The target is the small ribosomal subunit protein uS9 from Pseudomonas aeruginosa: MSATQNYGTGRRKTATARVFLRPGTGKISINNRGLDQFFGRETARMVVRQPLELTETVEKFDIFVTVVGGGVSGQAGAIRHGITRALIEYDETLRSSLRKAGYVTRDAREVERKKVGLRKARKRPQYSKR

Our starting minibinder has 73 residues: GRMEELMKFAMDVLSVIYKNPEEGRRETLAWYRRQRASRAELREIAARIRNTPGRPDDLVEEFVAIIEELLAE

Predicted complex (target, then binder):
């Protein structure tokens, strides 16, 4: 059993999404609900599917999302952002087209964190003791 | 507060466990040992992770197994 498992986070407005990808058949689960059950508004559902349709991976992955905060539009945007980042982790060659579509957000602090040290990105467990 | 910080680590380390179970296990054990997380805190962390929707079930069970290892110490 070998599973390629990829992960991405996304943010939009006050919404935060944590996205877990694995090989599958196109199942999308958001807070344990199907896409249609979680988003009653079609425009939000379309936003979520956009990166998958662009990269022709709609039926390639099962996708699990924990989303918190924000409203409908913010949540859909955060999920799109998280799916996009997980897809790029899966296949870096997808970055160019996803960026051109506007689904990638560059985070200056994330770039700076990689230069300074990855340990600081995981130090949250220690900052309560300082 | 303290429980929020313990939970923040848990939520973040799940991604490490998801991509590399051995590294994630090592990091989780080391961190909670360093924090001297109490038994009550560890039980609460496991309960909250089980109650947060949207994650693959096997990932949640793997995290909880690591917490149970700490509780057995």
């Amino acid at each position: 059993m070998s599973a390629t498992q990829n992960y991405g986070t996304g943010r939009r407005k006050t919404a935060t999404a944590r996205v877990f990808l694995r090989p599958g058949t196109g199942k999308i689960s958001i807070n344990n609900r199907g896409l249609d059950q979680f988003f009653g508004r079609e425009t939000a559902r379309m936003v979520v599917r956009q990166p998958l349709e662009l990269t022709e991976t709609v039926e390639k992955f099962d996708i699990f999302v924990t989303v918190v905060g924000g409203g409908v539009s913010g949540q859909a945007g955060a999920i799109r952002h998280g799916i996009t980042r997980a897809l790029i982790e899966y296949d870096e060659t997808l970055r160019s087209s996803l960026r051109k579509a506007g689904y990638v957000t560059r985070d200056a602090r994330e770039v700076e964190r990689k230069k300074v040290g990855l340990r600081k990105a995981r130090k949250r467990p220690q900052y309560s003791k300082r | 507060g303290r429980m929020e910080e313990l939970m923040k680590f848990a939520m973040d380390v799940l991604s490490v466990i998801y991509k590399n179970p051995e590294e994630g296990r090592r990091e989780t054990l080391a961190w909670y040992r360093r924090q001297r997380a109490s038994r009550a805190e560890l039980r609460e962390i496991a309960a909250r992770i089980r109650n947060t929707p949207g994650r693959p079930d096997d990932l949640v069970e793997e995290f909880v197994a690591i917490i149970e290892e700490l509780l057995a110490e």

The site lies mostly on the target's strands. The binder's first helix meets target Gln5, Asn6, Tyr7, Phe20 and Leu21, with salt bridges to Arg18 and Glu89. A binder loop and the start of the fourth helix also cover target Phe20, along with Arg22, Asn31, Asn32 and Phe64 through Thr66.

Every structure and outcome here comes from computation, not measurement. At each step we compare a variant with the parent sequence, the best design so far.

## Step 1: positions 18 and 31

We begin with phenylalanine in place of Tyr18 and tyrosine in place of Trp31. Tyr18, on the first helix, rests against target Gln5, Asn6, Phe20 and Leu21 and hydrogen-bonds to the Leu21 backbone. Trp31, on the second, makes no lasting contact.

The result is a large gain in predicted affinity, and this becomes the parent sequence. Phe18 gives up the Leu21 hydrogen bond but keeps the packing and adds target Arg22. The ring may settle better without its hydroxyl, though we cannot separate the two substitutions.

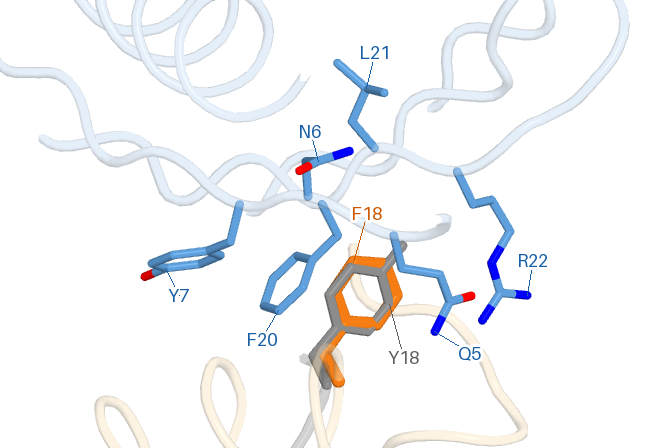
Phenylalanine (orange) replaces binder Tyr18 (gray), with target Gln5, Asn6, Tyr7, Phe20, Leu21 and Arg22 in blue. Throughout, dashed lines are the polar contacts of just the one model drawn; the discussion ignores those that don't recur across predictions.

## Step 2: positions 8 and 18

Next comes glutamate in place of Lys8, a first-helix residue with no regular partner, and tyrosine in place of Phe18, whose contacts we just saw.

For this variant, the predicted strength of binding shrinks sharply. Tyr18 regains the Leu21 bond and loses Arg22, while Glu8 meets target Lys115 and Leu118, outside the original site. Added contacts evidently need not mean a better design.

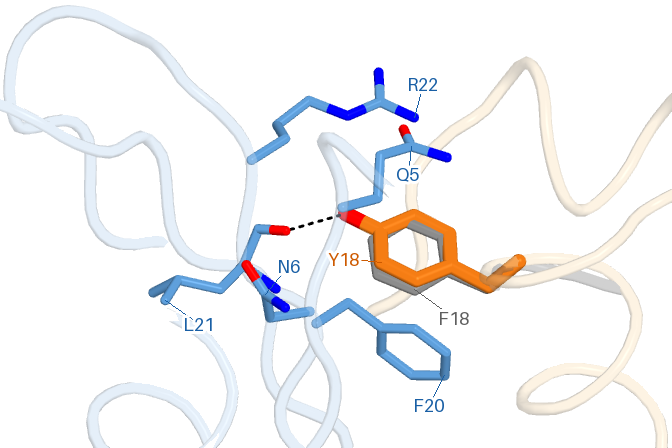
Tyrosine replaces binder Phe18 near target Gln5, Phe20 and Leu21, with the parent overlaid on the new pose.

## Step 3: positions 18 and 56

Now take tyrosine in place of Phe18 with histidine in place of Pro56, a loop residue lying against target Phe20, Arg22 and Phe64.

The variant is predicted to engage the target far less strongly than the parent sequence. Its placement is too uncertain to read contacts from, but proline's compact, rigid ring plausibly suits that aromatic patch.

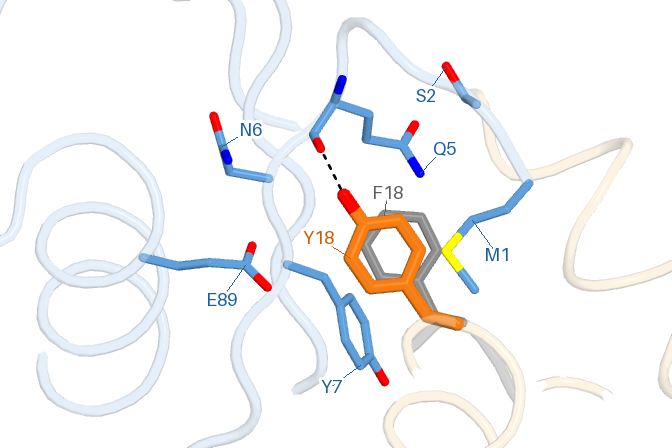
Tyrosine replaces binder Phe18 in an overlay showing target Gln5, Tyr7 and Glu89.

## Step 4: positions 3, 18 and 23

Here tyrosine in place of Phe18 comes with arginine in place of both Met3 and Glu23, helical residues that have no steady hold on the target.

The modelled grip is much looser, and no reliable pose emerges. The tyrosine may contribute, as may extra positive charge near an arginine-rich target.

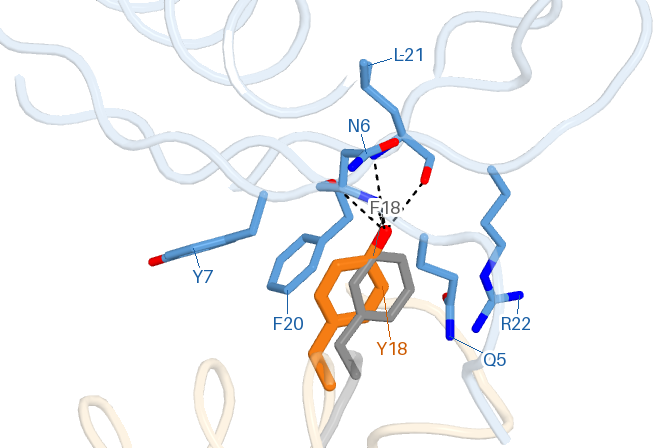
Tyrosine replaces binder Phe18, shown with target Gln5, Phe20 and Arg22.

## Step 5: positions 18 and 58

This time we pair tyrosine in place of Phe18 with glutamine in place of Asp58, which forms a salt bridge from the fourth helix to target Arg22.

Together they make the design bind much worse in the prediction. The new contacts are unclear, but a neutral amide cannot preserve that charge pair.

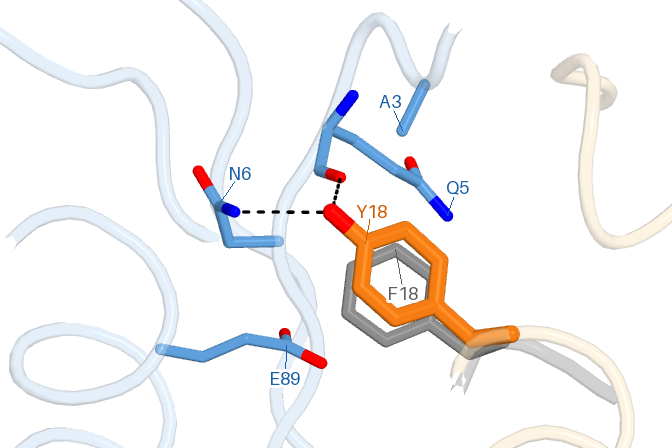
Tyrosine replaces binder Phe18 in an overlay showing target Gln5, Asn6 and Glu89.

## Step 6: positions 11 and 56

Consider aspartate in place of Met11, which grazes target Arg18 from the first helix, and phenylalanine in place of Pro56, beside target Phe20, Arg22 and Phe64.

Computed association is strongly disfavored relative to the parent sequence. We might imagine a new salt bridge and aromatic stacking, but there is no trustworthy pose to support either. Perhaps the loop needs proline's shape.

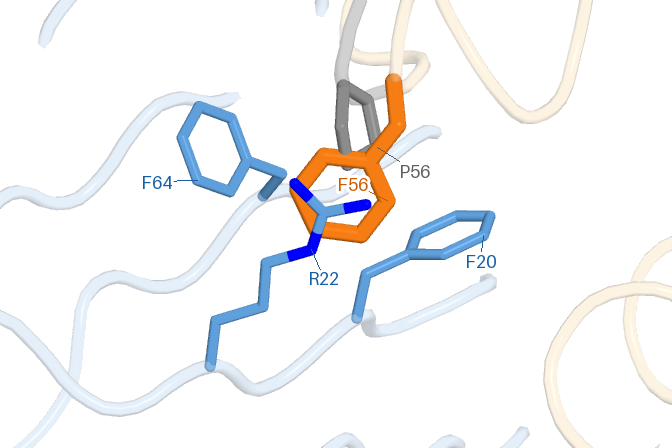
Phenylalanine replaces binder Pro56, shown with target Phe20, Arg22 and Phe64.

## Step 7: positions 11 and 19

Now we have tryptophan in place of Met11, next to target Arg18, and asparagine in place of Lys19, which leans on target Tyr7 and pairs with Glu89.

This brings a large loss in predicted affinity, with the binder's position left unresolved. Asparagine is short and uncharged, so it probably cannot do lysine's job, though tryptophan's bulk could also matter.

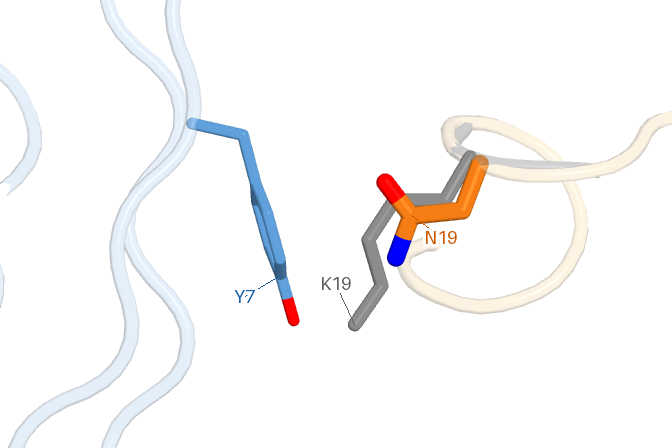
Asparagine replaces binder Lys19 in an overlay showing target Tyr7.

## Step 8: positions 15 and 18

Next is glycine in place of Ser15, which sits against target Tyr7 from the first helix, and tyrosine in place of Phe18, the ring reaching from target Gln5 to Arg22.

The predicted strength of binding grows, and both substitutions enter the parent sequence. Gly15 only brushes target Tyr7 and Phe20, and Tyr18 again trades Arg22 for the Leu21 bond. Since the other returns to tyrosine all fare badly, glycine is the likelier contributor, perhaps by leaving the helix room to settle.

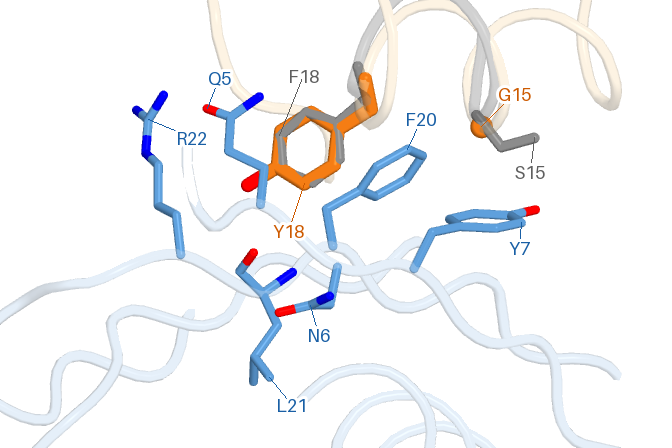
Glycine and tyrosine replace binder Ser15 and Phe18, shown with target Tyr7, Phe20 and Leu21.

## Step 9: positions 15 and 57

We put threonine in place of Gly15, close to target Tyr7 and Phe20, and arginine in place of Asp57, a fourth-helix residue without a stable partner.

This variant is expected to engage the target far less strongly, and it has no dependable pose. A branched side chain may crowd the space that glycine leaves, although the charge reversal is another suspect.

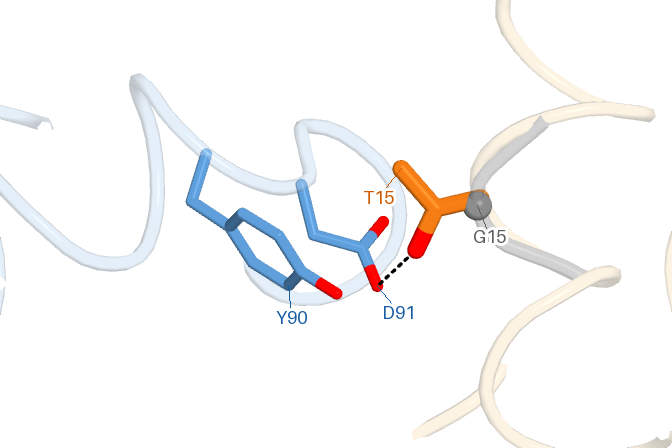
Threonine replaces binder Gly15 in an overlay showing target Tyr90 and Asp91.

## Step 10: positions 12 and 56

Take tyrosine in place of Asp12, the first helix's salt-bridge partner for target Arg18, and leucine in place of Pro56, over target Phe20 and Phe64.

The computed hold is far looser, and we cannot assign new contacts. Tyrosine removes a complementary charge, and leucine, though hydrophobic, may leave the loop too flexible.

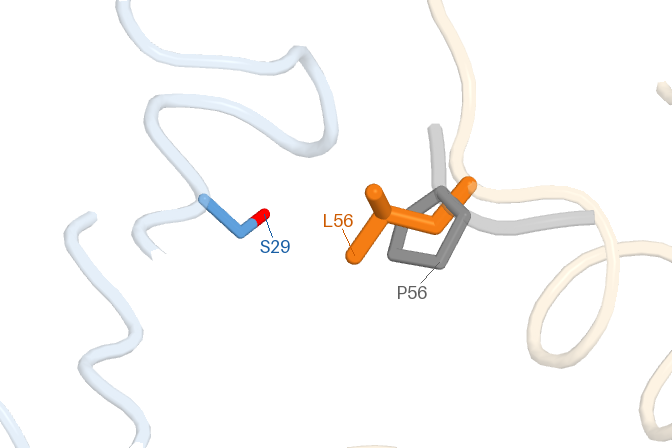
Leucine replaces binder Pro56 in an overlay showing target Ser29.

## Step 11: positions 53, 56 and 58

Here we have asparagine in place of Pro53, methionine in place of Pro56 and glutamine in place of Asp58. Pro53 touches target Asn31 and Asn32 and bonds through its backbone to Thr66, while the other two both meet Arg22.

These substitutions make predicted binding much worse, with no settled pose. Removing two prolines and a salt bridge plausibly costs the region both its shape and its anchor.

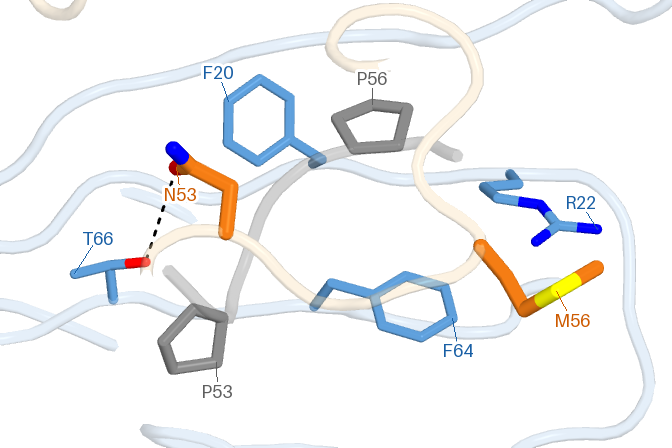
Asparagine and methionine replace binder Pro53 and Pro56 in an overlay showing target Phe20, Arg22, Phe64 and Thr66.

## Step 12: positions 11 and 58

Now comes phenylalanine in place of Met11, which skims target Tyr7 and Arg18, and glutamine in place of Asp58, the partner of target Arg22.

Modelled association is heavily disfavored relative to the parent sequence. The binder shifts, picking up target Leu118 and Arg122. Phe11 hardly reaches Arg18, and neither Gln58 nor Pro56 holds Arg22, which suggests that the salt bridge helps position the binder.

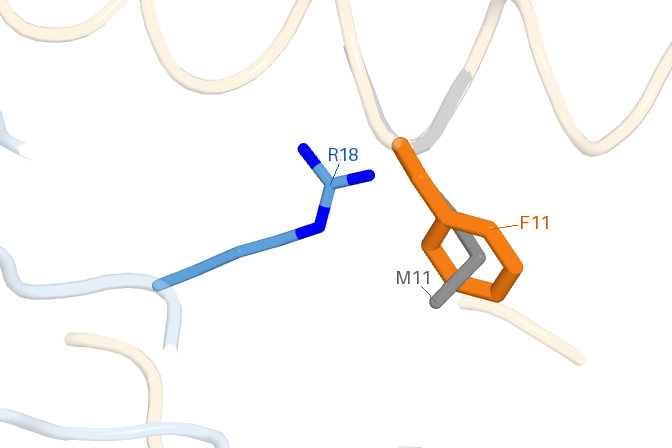
Phenylalanine replaces binder Met11 in an overlay showing target Arg18.

## Step 13: positions 15, 19 and 56

Consider tyrosine in place of Gly15, isoleucine in place of Lys19 and tryptophan in place of Pro56. The first two old residues border target Tyr7, with the lysine also binding Glu89, and the proline covers target Phe20 and Phe64.

We see a large loss in predicted affinity and no credible placement. Crowding by either ring, or the missing charge, could be responsible.

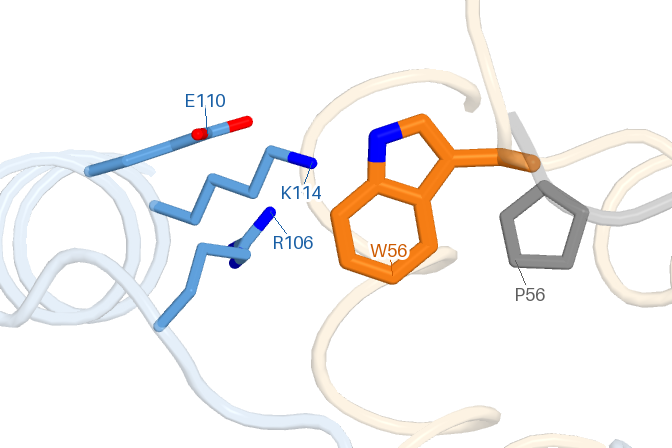
Tryptophan replaces binder Pro56 in an overlay showing target Arg106, Glu110 and Lys114.

## Step 14: positions 18, 52 and 55

Next we have phenylalanine in place of Tyr18, isoleucine in place of Thr52 and leucine in place of Arg55. Tyr18 bonds to target Leu21. In the loop, Thr52 lightly touches target Thr66, and Arg55 lies on Phe20.

The predicted strength of binding grows, and all three are carried forward. Phe18 recovers target Arg22, Ile52 nestles against Thr66, and Leu55 stays on Phe20. The backbone of binder Met11 gains a bond to target Arg18, while the loop loses its Val65 bond and some packing against Asn32 and Arg22. Better nonpolar packing may outweigh those losses, but no single substitution can take the credit.

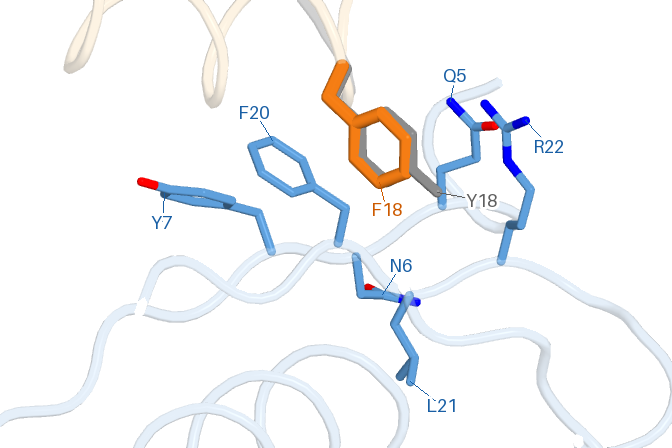
Phenylalanine replaces binder Tyr18, shown with target Gln5, Phe20, Leu21 and Arg22.

## Step 15: positions 15 and 18

We put phenylalanine in place of Gly15, just touching target Tyr7, and glutamine in place of Phe18, seated among target Gln5, Asn6 and Phe20 through Arg22.

The variant is predicted to engage the target far less strongly than its parent, and its pose is uncertain. Glutamine lacks the ring's broad face, and position 15 probably has no room for one.

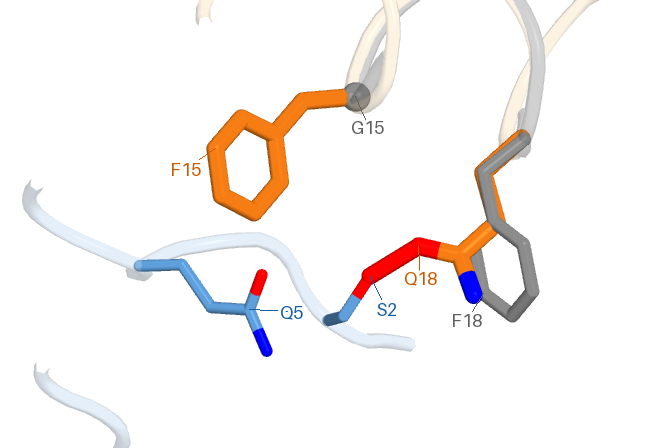
Phenylalanine and glutamine replace binder Gly15 and Phe18 in an overlay showing target Ser2 and Gln5.

## Step 16: positions 4, 19 and 58

Take arginine in place of both Glu4 and Lys19, and phenylalanine in place of Asp58. Glu4, on the first helix, has no lasting contact, while the others pair with target Glu89 and Arg22, respectively.

The modelled hold is much looser. Arg4 stays unengaged. Arg19 keeps the salt bridge and bonds to the target's Tyr7 backbone, but sits near target Arg130. Phe58 lies against target Arg22 and Phe64 with no charge to offer, binder Asp12 loses its bridge to Arg18, and binder Lys8 approaches target Lys129. Poorer charge matching probably outweighs the new contacts.

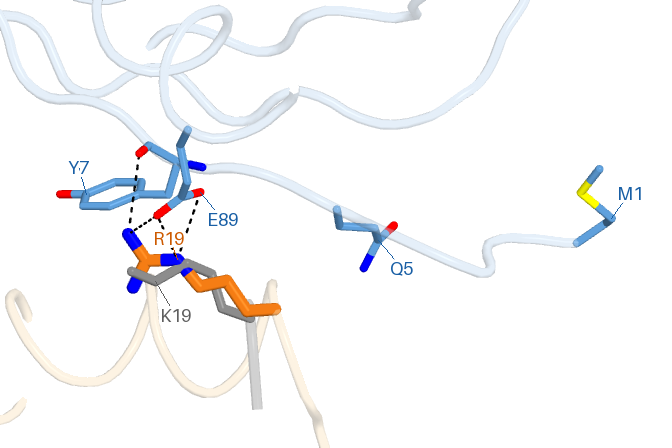
Arginine replaces binder Lys19, shown with target Gln5, Tyr7 and Glu89.

## What this target wants

The best design comes from step 14, with predicted binding far better than at the start: GRMEELMKFAMDVLGVIFKNPEEGRRETLAYYRRQRASRAELREIAARIRNIPGLPDDLVEEFVAIIEELLAE

It differs from the starting sequence by Gly15, Phe18, Tyr31, Ile52 and Leu55.

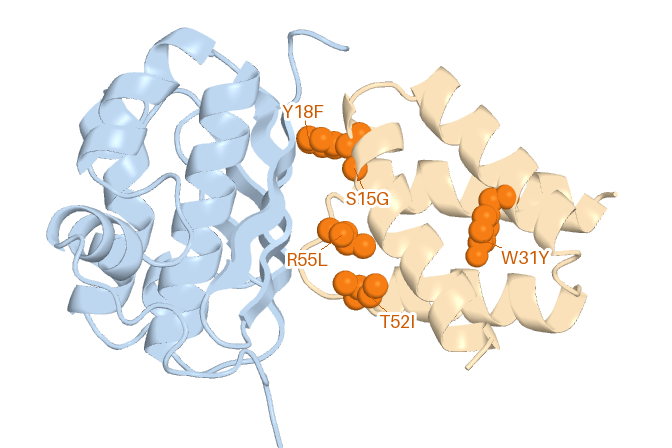
The final complex shows the target in pale blue and the binder in pale orange, with side chains that differ from the start as orange spheres.

On the binder's first helix, the predictions favor an aromatic ring at position 18, against target Gln5, Asn6, Phe20 and Leu21. Phenylalanine appears preferable, though tyrosine works alongside Gly15. Position 15, facing target Tyr7, seems to need the smallest possible residue.

In and beside the loop, they favor nonpolar side chains: Ile52 on target Thr66, Pro53 by Asn31, and Leu55, Pro56 and Leu59 around Phe20. Every variant that replaces Pro56 fares much worse, though always with other substitutions present.

They also favor matched charges, with binder Asp12, Lys19 and Asp58 facing target Arg18, Glu89 and Arg22. So the predictions advise us against breaking those pairs, adding bulk at position 15, or giving up the proline at 56.